Side-chain swaps in a minibinder against an SMI1/KNR4 family protein

The target is an SMI1/KNR4 family protein from Actinomycetes.

Target sequence: MELRPELLPPVVAAERLDELGREIDRIAGLGGAEAREAVAAFKEATGHDYEEFREYWGSESREEAALRAAWPRHPRVPDVTRAELVEIVQRIMTSPSPDQDWYLLVLESNTSHPAVTDLIFWPPPELESASAEEIADAILCHRPIPL

Starting binder sequence: SLFARLGLIVRYDPERGAIIISSPEIAEYAAAFIRSKADRIEYREEDGRPVAVIFLKPDVTDEELDRIKYDLPKLILRLLNQ

In silico complex, binder last:
């Protein structure tokens, strides 16, 4: 299935990624008033709270962190359909980073389920072998964790 | 789930405050990733499969737990795709 352009990973110039990666690392080394000023400027420039980047550990690379900083913090797209939601979940389950990270962000930003990524990574026992359709339907029903 | 498709148990048990992983090697990386928030690892058998049970310290905050639950799957997927 094709997805609307707004649901696809944004193209980000390599120069922008390098700039953001260096800035993320630079701010980590600051203290006091200088750090507070840089954190505020980071928020103004990217829309992200810098605390989301302070520790990008072994779970993501510097390049992946920079890309996440370049993305909208909350990419909200109107009228996401069930079919689009199924396709987004399918892409999360089959794509490596960084595309997986984008689709997770889209999923979180366009659903009202309070712990939507848990349905994929930390599912309850009845969803352990769930298909993308079953996960999407669980999201749409706002289904509580079963008994 | 995504991990079940890869033949791996990755589960959070809120009653025990524990993370269960069916690979001892991955469990050791996971415990090192969690660092001071992991209390101990026990090796057990669940449903006929050996598992590592990583007990979290009782002082882990909800925010810290949320961060672990967000980051740990990504670490595991990177280890599986090396």

Every structure and binding effect described here is a computer prediction, not a measurement.

1. The first mutant makes the swaps S1V, R35K and R67N in the starting binder and is expected to hurt. Valine at the N-terminus trades the target's P123 and E128 for a patch around M93 and I120. Loop residue K35 gives up arginine's contact with target W57, which binder F33 also loses, while position 67 had little contact to begin with. The looser hold on W57 may be the cost, though the swaps cannot be separated.

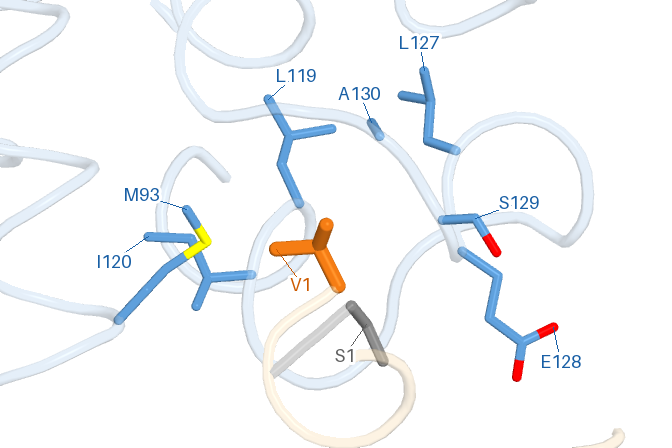
S1V, with the old side chain in gray, the new one in orange and target residues including M93, I120 and E128 in blue. These views use one predicted model apiece and draw its polar contacts as dashes; the text goes by what most predictions agree on, which may be fewer bonds.

2. F3T with K69M is expected to hurt badly. The binder can no longer be placed reliably, so only the old contacts offer clues. F3, in helix 1, lies against target F121. K69, in helix 3, forms a salt bridge with target D118, rests on W122 and hydrogen-bonds to it through its own backbone. Methionine cannot supply that charge, nor threonine the aromatic ring, and either loss could matter.

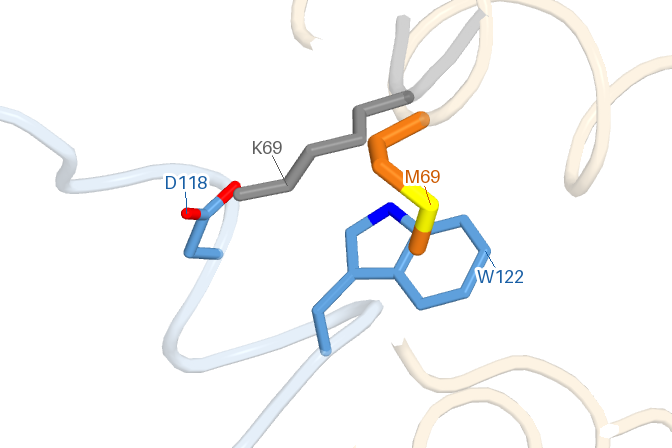
K69M laid onto the earlier design's pose, beside target D118 and W122.

3. Pairing L2A with K69E is also expected to hurt a great deal. The binder shifts: residue 2 leaves the target's M93 and I120 for E55 and Y56, and residue 69 leaves D118 and W122 for W57. A shrunken hydrophobic anchor and an acid facing D118 plausibly make the original arrangement unfavorable.

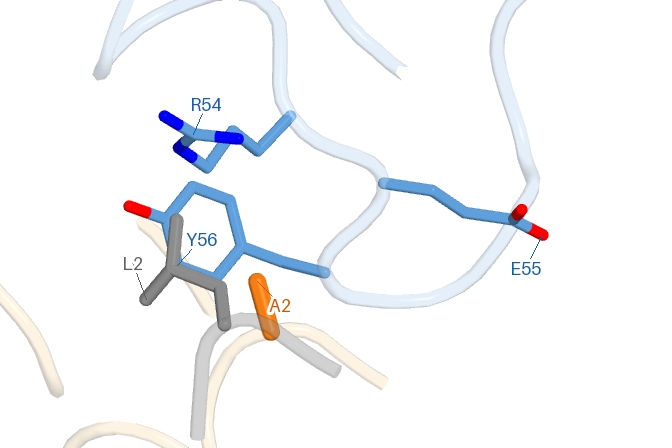
L2A near target R54, E55 and Y56, with the old binder laid onto the new pose.

4. V10F, K69W and R78W together are expected to hurt severely, and they leave the binding geometry uncertain. The mutant removes the lysine that pairs with target D118 and the helix 3 arginine that pairs with target E64. It also enlarges residues 10 and 69, both neighbors of target W122, so crowding may add to the loss of charge.

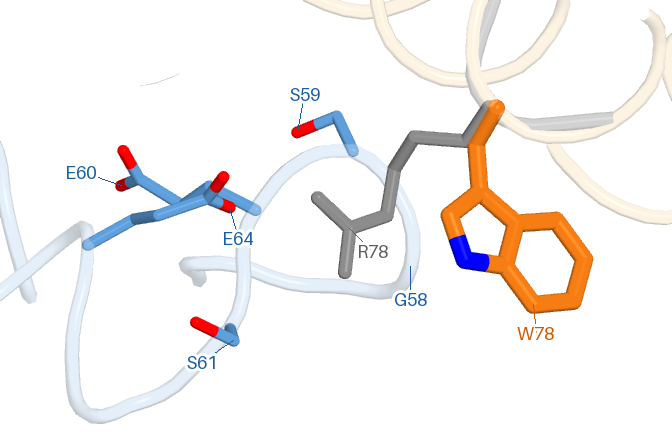
R78W laid onto the earlier design's pose, near target S59, E60 and E64.

5. The combination of F33W, R67K and P73F is expected to hurt considerably. In helix 2, residue 33 moves from the target's W57 and S59 to G58, and K67 finds no lasting partner. In helix 3, phenylalanine at 73 keeps target F121 and reaches L104 but loses W122. Compact proline may fit those adjacent rings better.

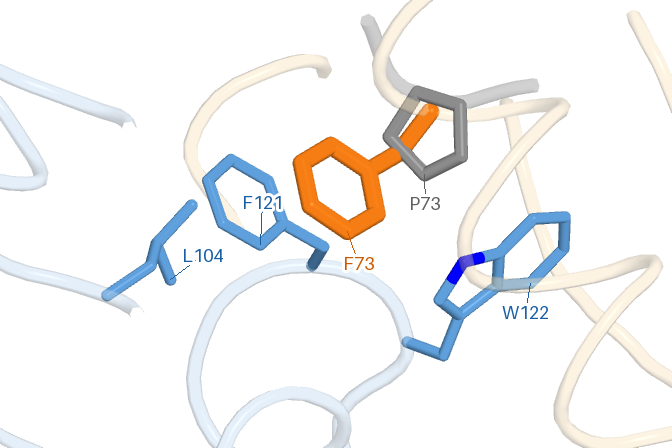
P73F with target L104, F121 and W122.

6. F33R and L77F are expected to help, and this mutant replaces the start as the best design so far. R33 hydrogen-bonds to the backbone of target W57 and G58, which a phenylalanine side chain cannot do. In helix 3, L77 only grazes the target, whereas F77 spreads over T94, S95, P96 and Q100. Binder I34, Y70 and K74 gain contacts as F3 and I19 lose theirs. Both swaps look useful, but their shares are unknown.

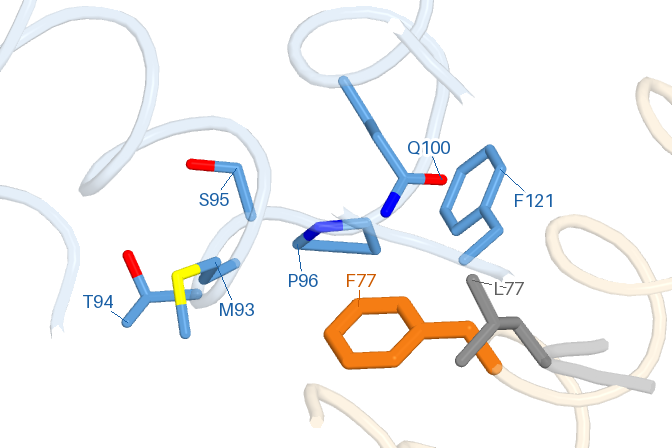
L77F among target T94, S95, P96 and Q100.

7. Adding R5L and K69Y to that design is expected to hurt sharply, and no dependable placement emerges. R5, in helix 1, had rested against target M93. Tyrosine at 69 cannot keep the salt bridge to target D118, a loss shared by every K69 mutant so far and the likelier cause.

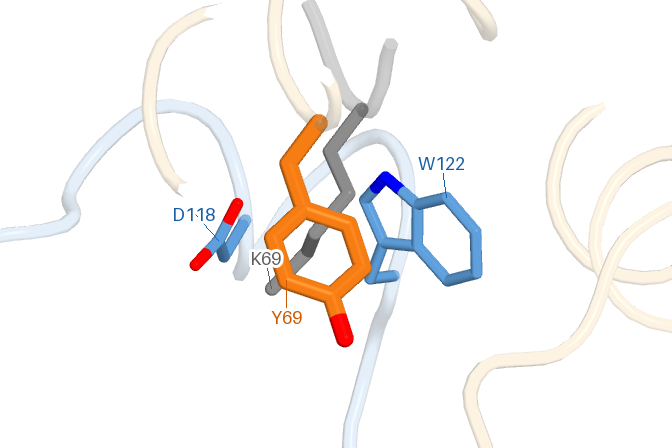
K69Y next to target D118 and W122.

8. R67D, L75I and F77L, all in helix 3, are expected to hurt. D67 drops arginine's contact with target Y56, I75 still meets S59, and L77 withdraws from the T94 to P96 stretch. Binder I34 also loses target W57. The mutant seems to give up contact in several places with nothing in return.

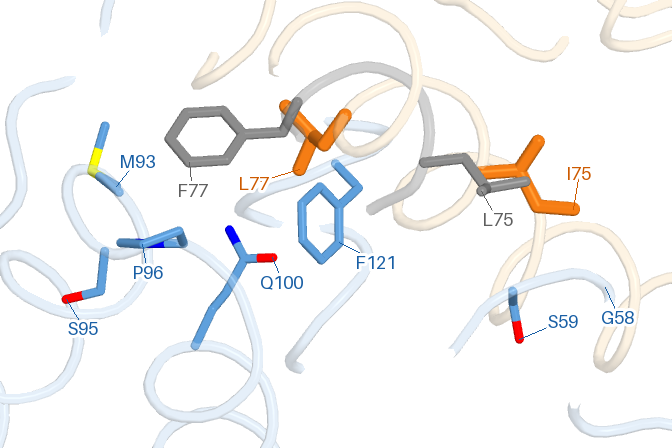
F77L and L75I, with target residues including S59, S95, P96 and Q100.

9. With A4G and K74E, the expectation is that binding is badly hurt, and the binder's position becomes unclear. A4 hardly reaches the target, although glycine could loosen helix 1. K74 pairs with target D101 and lies along L104 and F121. Glutamate would turn that attraction into repulsion, probably the larger problem.

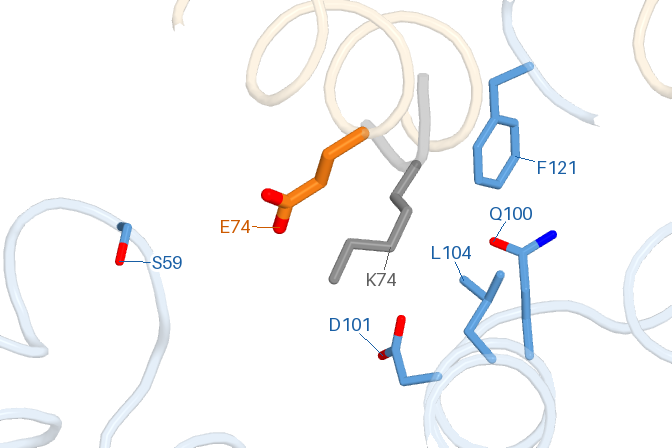
K74E beside target D101, L104 and F121.

10. D71R with F77L is expected to make little difference, and neither swap is kept. R71, in helix 3, retains target W57 and adds hydrogen bonds to the backbone of E52 and E55. L77 again surrenders the patch around target P96. A gain at one site may be offsetting a loss at the other.

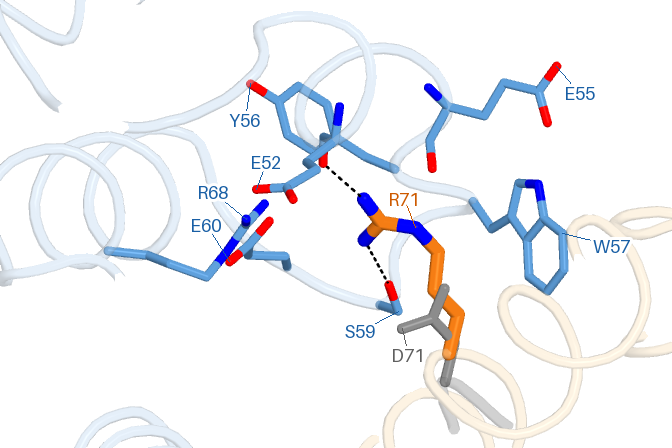
D71R with target residues including E52, E55 and W57.

11. Swapping neighbors in helix 2, R33H and I34Y, is expected to hurt greatly. Histidine keeps the hydrogen bond to the target's W57 backbone but loses G58, and tyrosine meets W57 as isoleucine did. Binder D71 gains bonds to target S59, yet Y70 loses target T117, and K74 loses L104 and F121. The new rings may disturb how helix 3 sits.

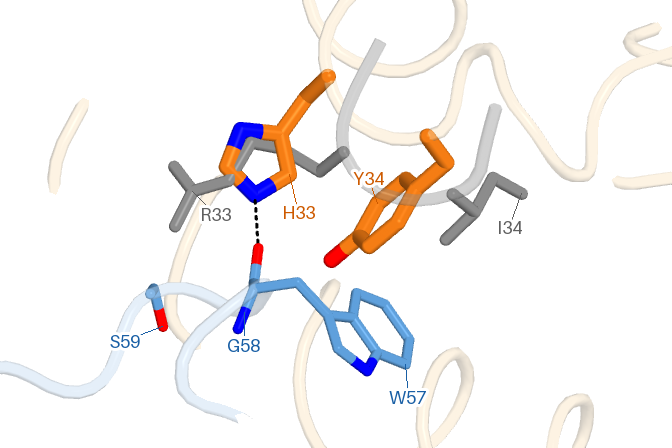
R33H and I34Y against target W57, G58 and S59.

12. R5Q and L6R, in helix 1, are expected to help, and both join the best design so far. Glutamine gives up the contact with target M93, and position 6 has no persistent partner before or after. The contacts do not explain this gain.

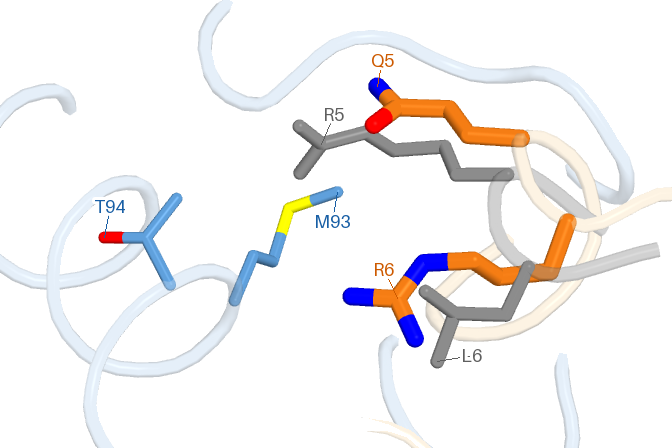
R5Q and L6R, shown with target M93 and T94.

13. The mutant carrying V10L, R67E and D71E is expected to help and becomes the best design so far. L10, in strand 1, stays on target W122 with a slightly larger aliphatic group. E67 adds a hydrogen bond to target W57, plausibly through the indole NH, while E71 keeps W57 and releases S59. Binder R33 and L72 also settle against W57, and L2 against target I120. Fuller enclosure of W57 is a reasonable explanation, though no swap is isolated.

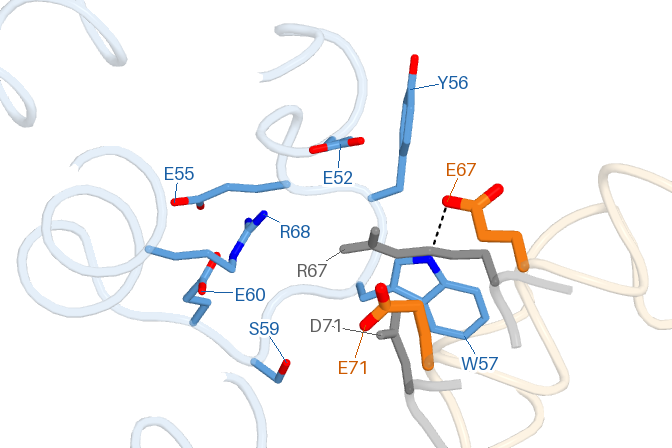
R67E and D71E near target Y56, W57 and S59.

14. S1Y plus P73I is expected to hurt severely, leaving no trustworthy model of the complex. Binder S1 had touched target P123 and hydrogen-bonded to E128, while P73 had nestled against F121 and W122. Both replacements are bulkier, and either site may be too snug for them.

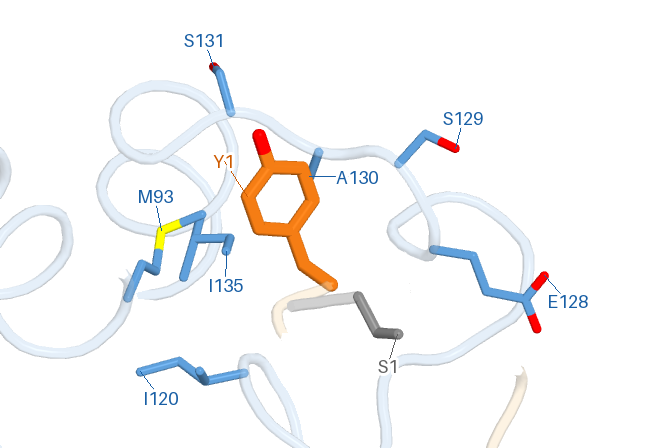
S1Y among target M93, I120, E128 and A130.

15. Introducing tryptophans through L10W and K69W is expected to hurt heavily. Where the binder sits is again uncertain. Both original side chains lean on target W122, and the lysine also pairs with D118. As in mutant 4, extra aromatic bulk here appears to be no substitute for a close fit and a complementary charge.

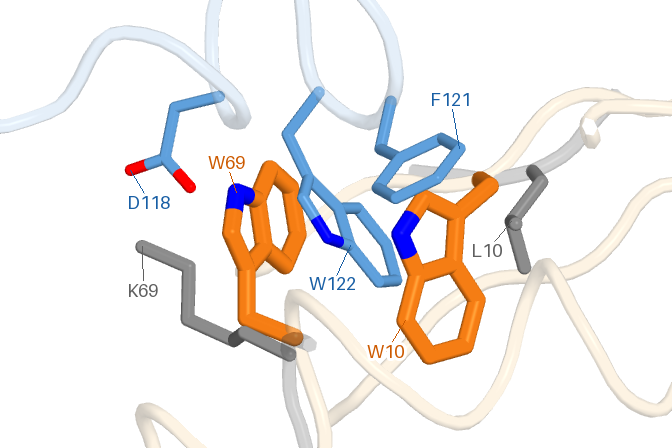
K69W and L10W laid onto the earlier design's pose, by target D118, F121 and W122.

16. F3L, R11L and E71R are expected to hurt a great deal. Positions 3 and 11 are marginal to the interface with either residue. R71 still touches target W57 but lies near the target's positively charged R68, while binder E67 loses its hydrogen bond to W57 and L72 its contact. Arginine at 71 is tolerated in mutant 10, so the harm may depend on its changed surroundings or on the accompanying swaps.

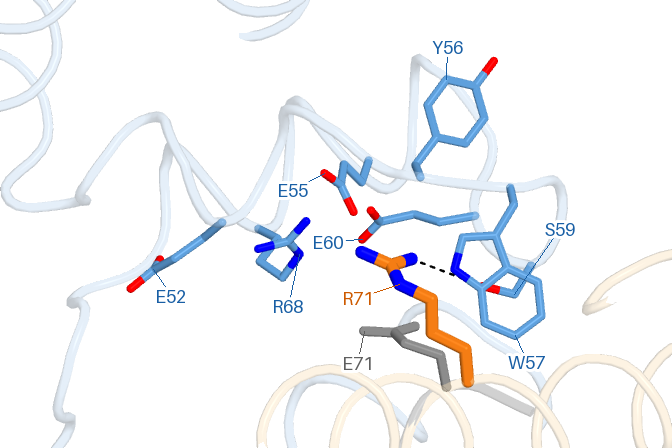
E71R with target residues including W57, E60 and R68.

17. At the N-terminus, S1D with L2S is expected to hurt markedly. The two positions roughly exchange partners, D1 meeting target M93 and S2 bonding to the backbone of E128. Leucine's cover of the target's M93, I120 and F121 is gone, and small polar groups are probably a poor match for that greasy surface.

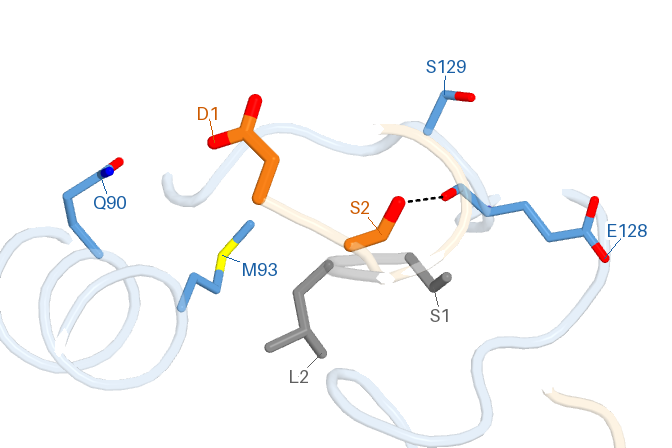
S1D and L2S near target M93, E128 and S129, with the old binder laid onto the new pose.

18. S1H and L2W are likewise expected to hurt badly. W2 touches the same target residues as leucine, while H1 leaves P123 and E128 for M93, S129 and A130. These contacts alone do not account for so large a drop, although added bulk may displace the terminus from a better seat.

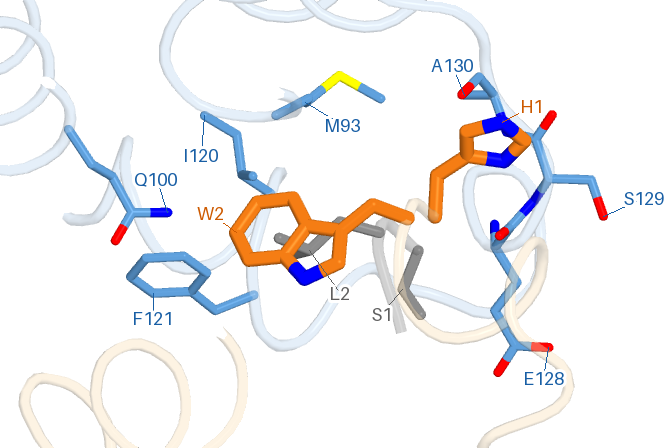
S1H and L2W with target M93, I120, F121, S129 and A130.

The best design overall is mutant 13, which carries R5Q, L6R, V10L, F33R, R67E, D71E and L77F. It is predicted to bind far better than the starting design, with a confidently modelled interface.

Final binder sequence: SLFAQRGLILRYDPERGAIIISSPEIAEYAAARIRSKADRIEYREEDGRPVAVIFLKPDVTDEELDEIKYELPKLIFRLLNQ

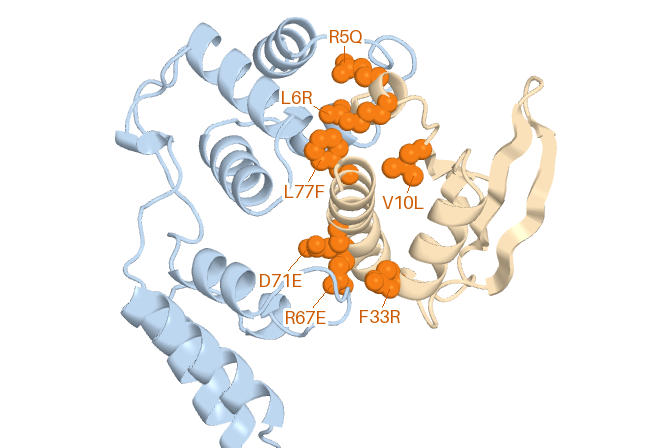
The whole final complex, with the target in pale blue, the binder in pale orange and side chains that differ from the start as orange spheres.

Against this target, the predictions favor a binder whose helix 3 presents positive charges to the target's acids: K69 to D118, K74 to D101 and R78 to E64. They favor a close fit around target F121 and W122, with compact P73, aliphatic L10 and the unchanged Y12, and an aromatic ring at 77 to reach target M93 through P96. Target W57 is best surrounded, with hydrogen bonds from binder R33 and E67 and contacts from I34, I68, E71, L72 and L75. At the N-terminus, the preference is for a small serine beside target E128, followed by leucine on M93, I120 and F121.

The predictions disfavor replacing K69, reversing the charge at 74, putting large rings at 10 or bulk at 73, and disturbing S1 and L2. Because every mutant combines swaps, these preferences are inferences, and the most consistently supported is to keep lysine at 69.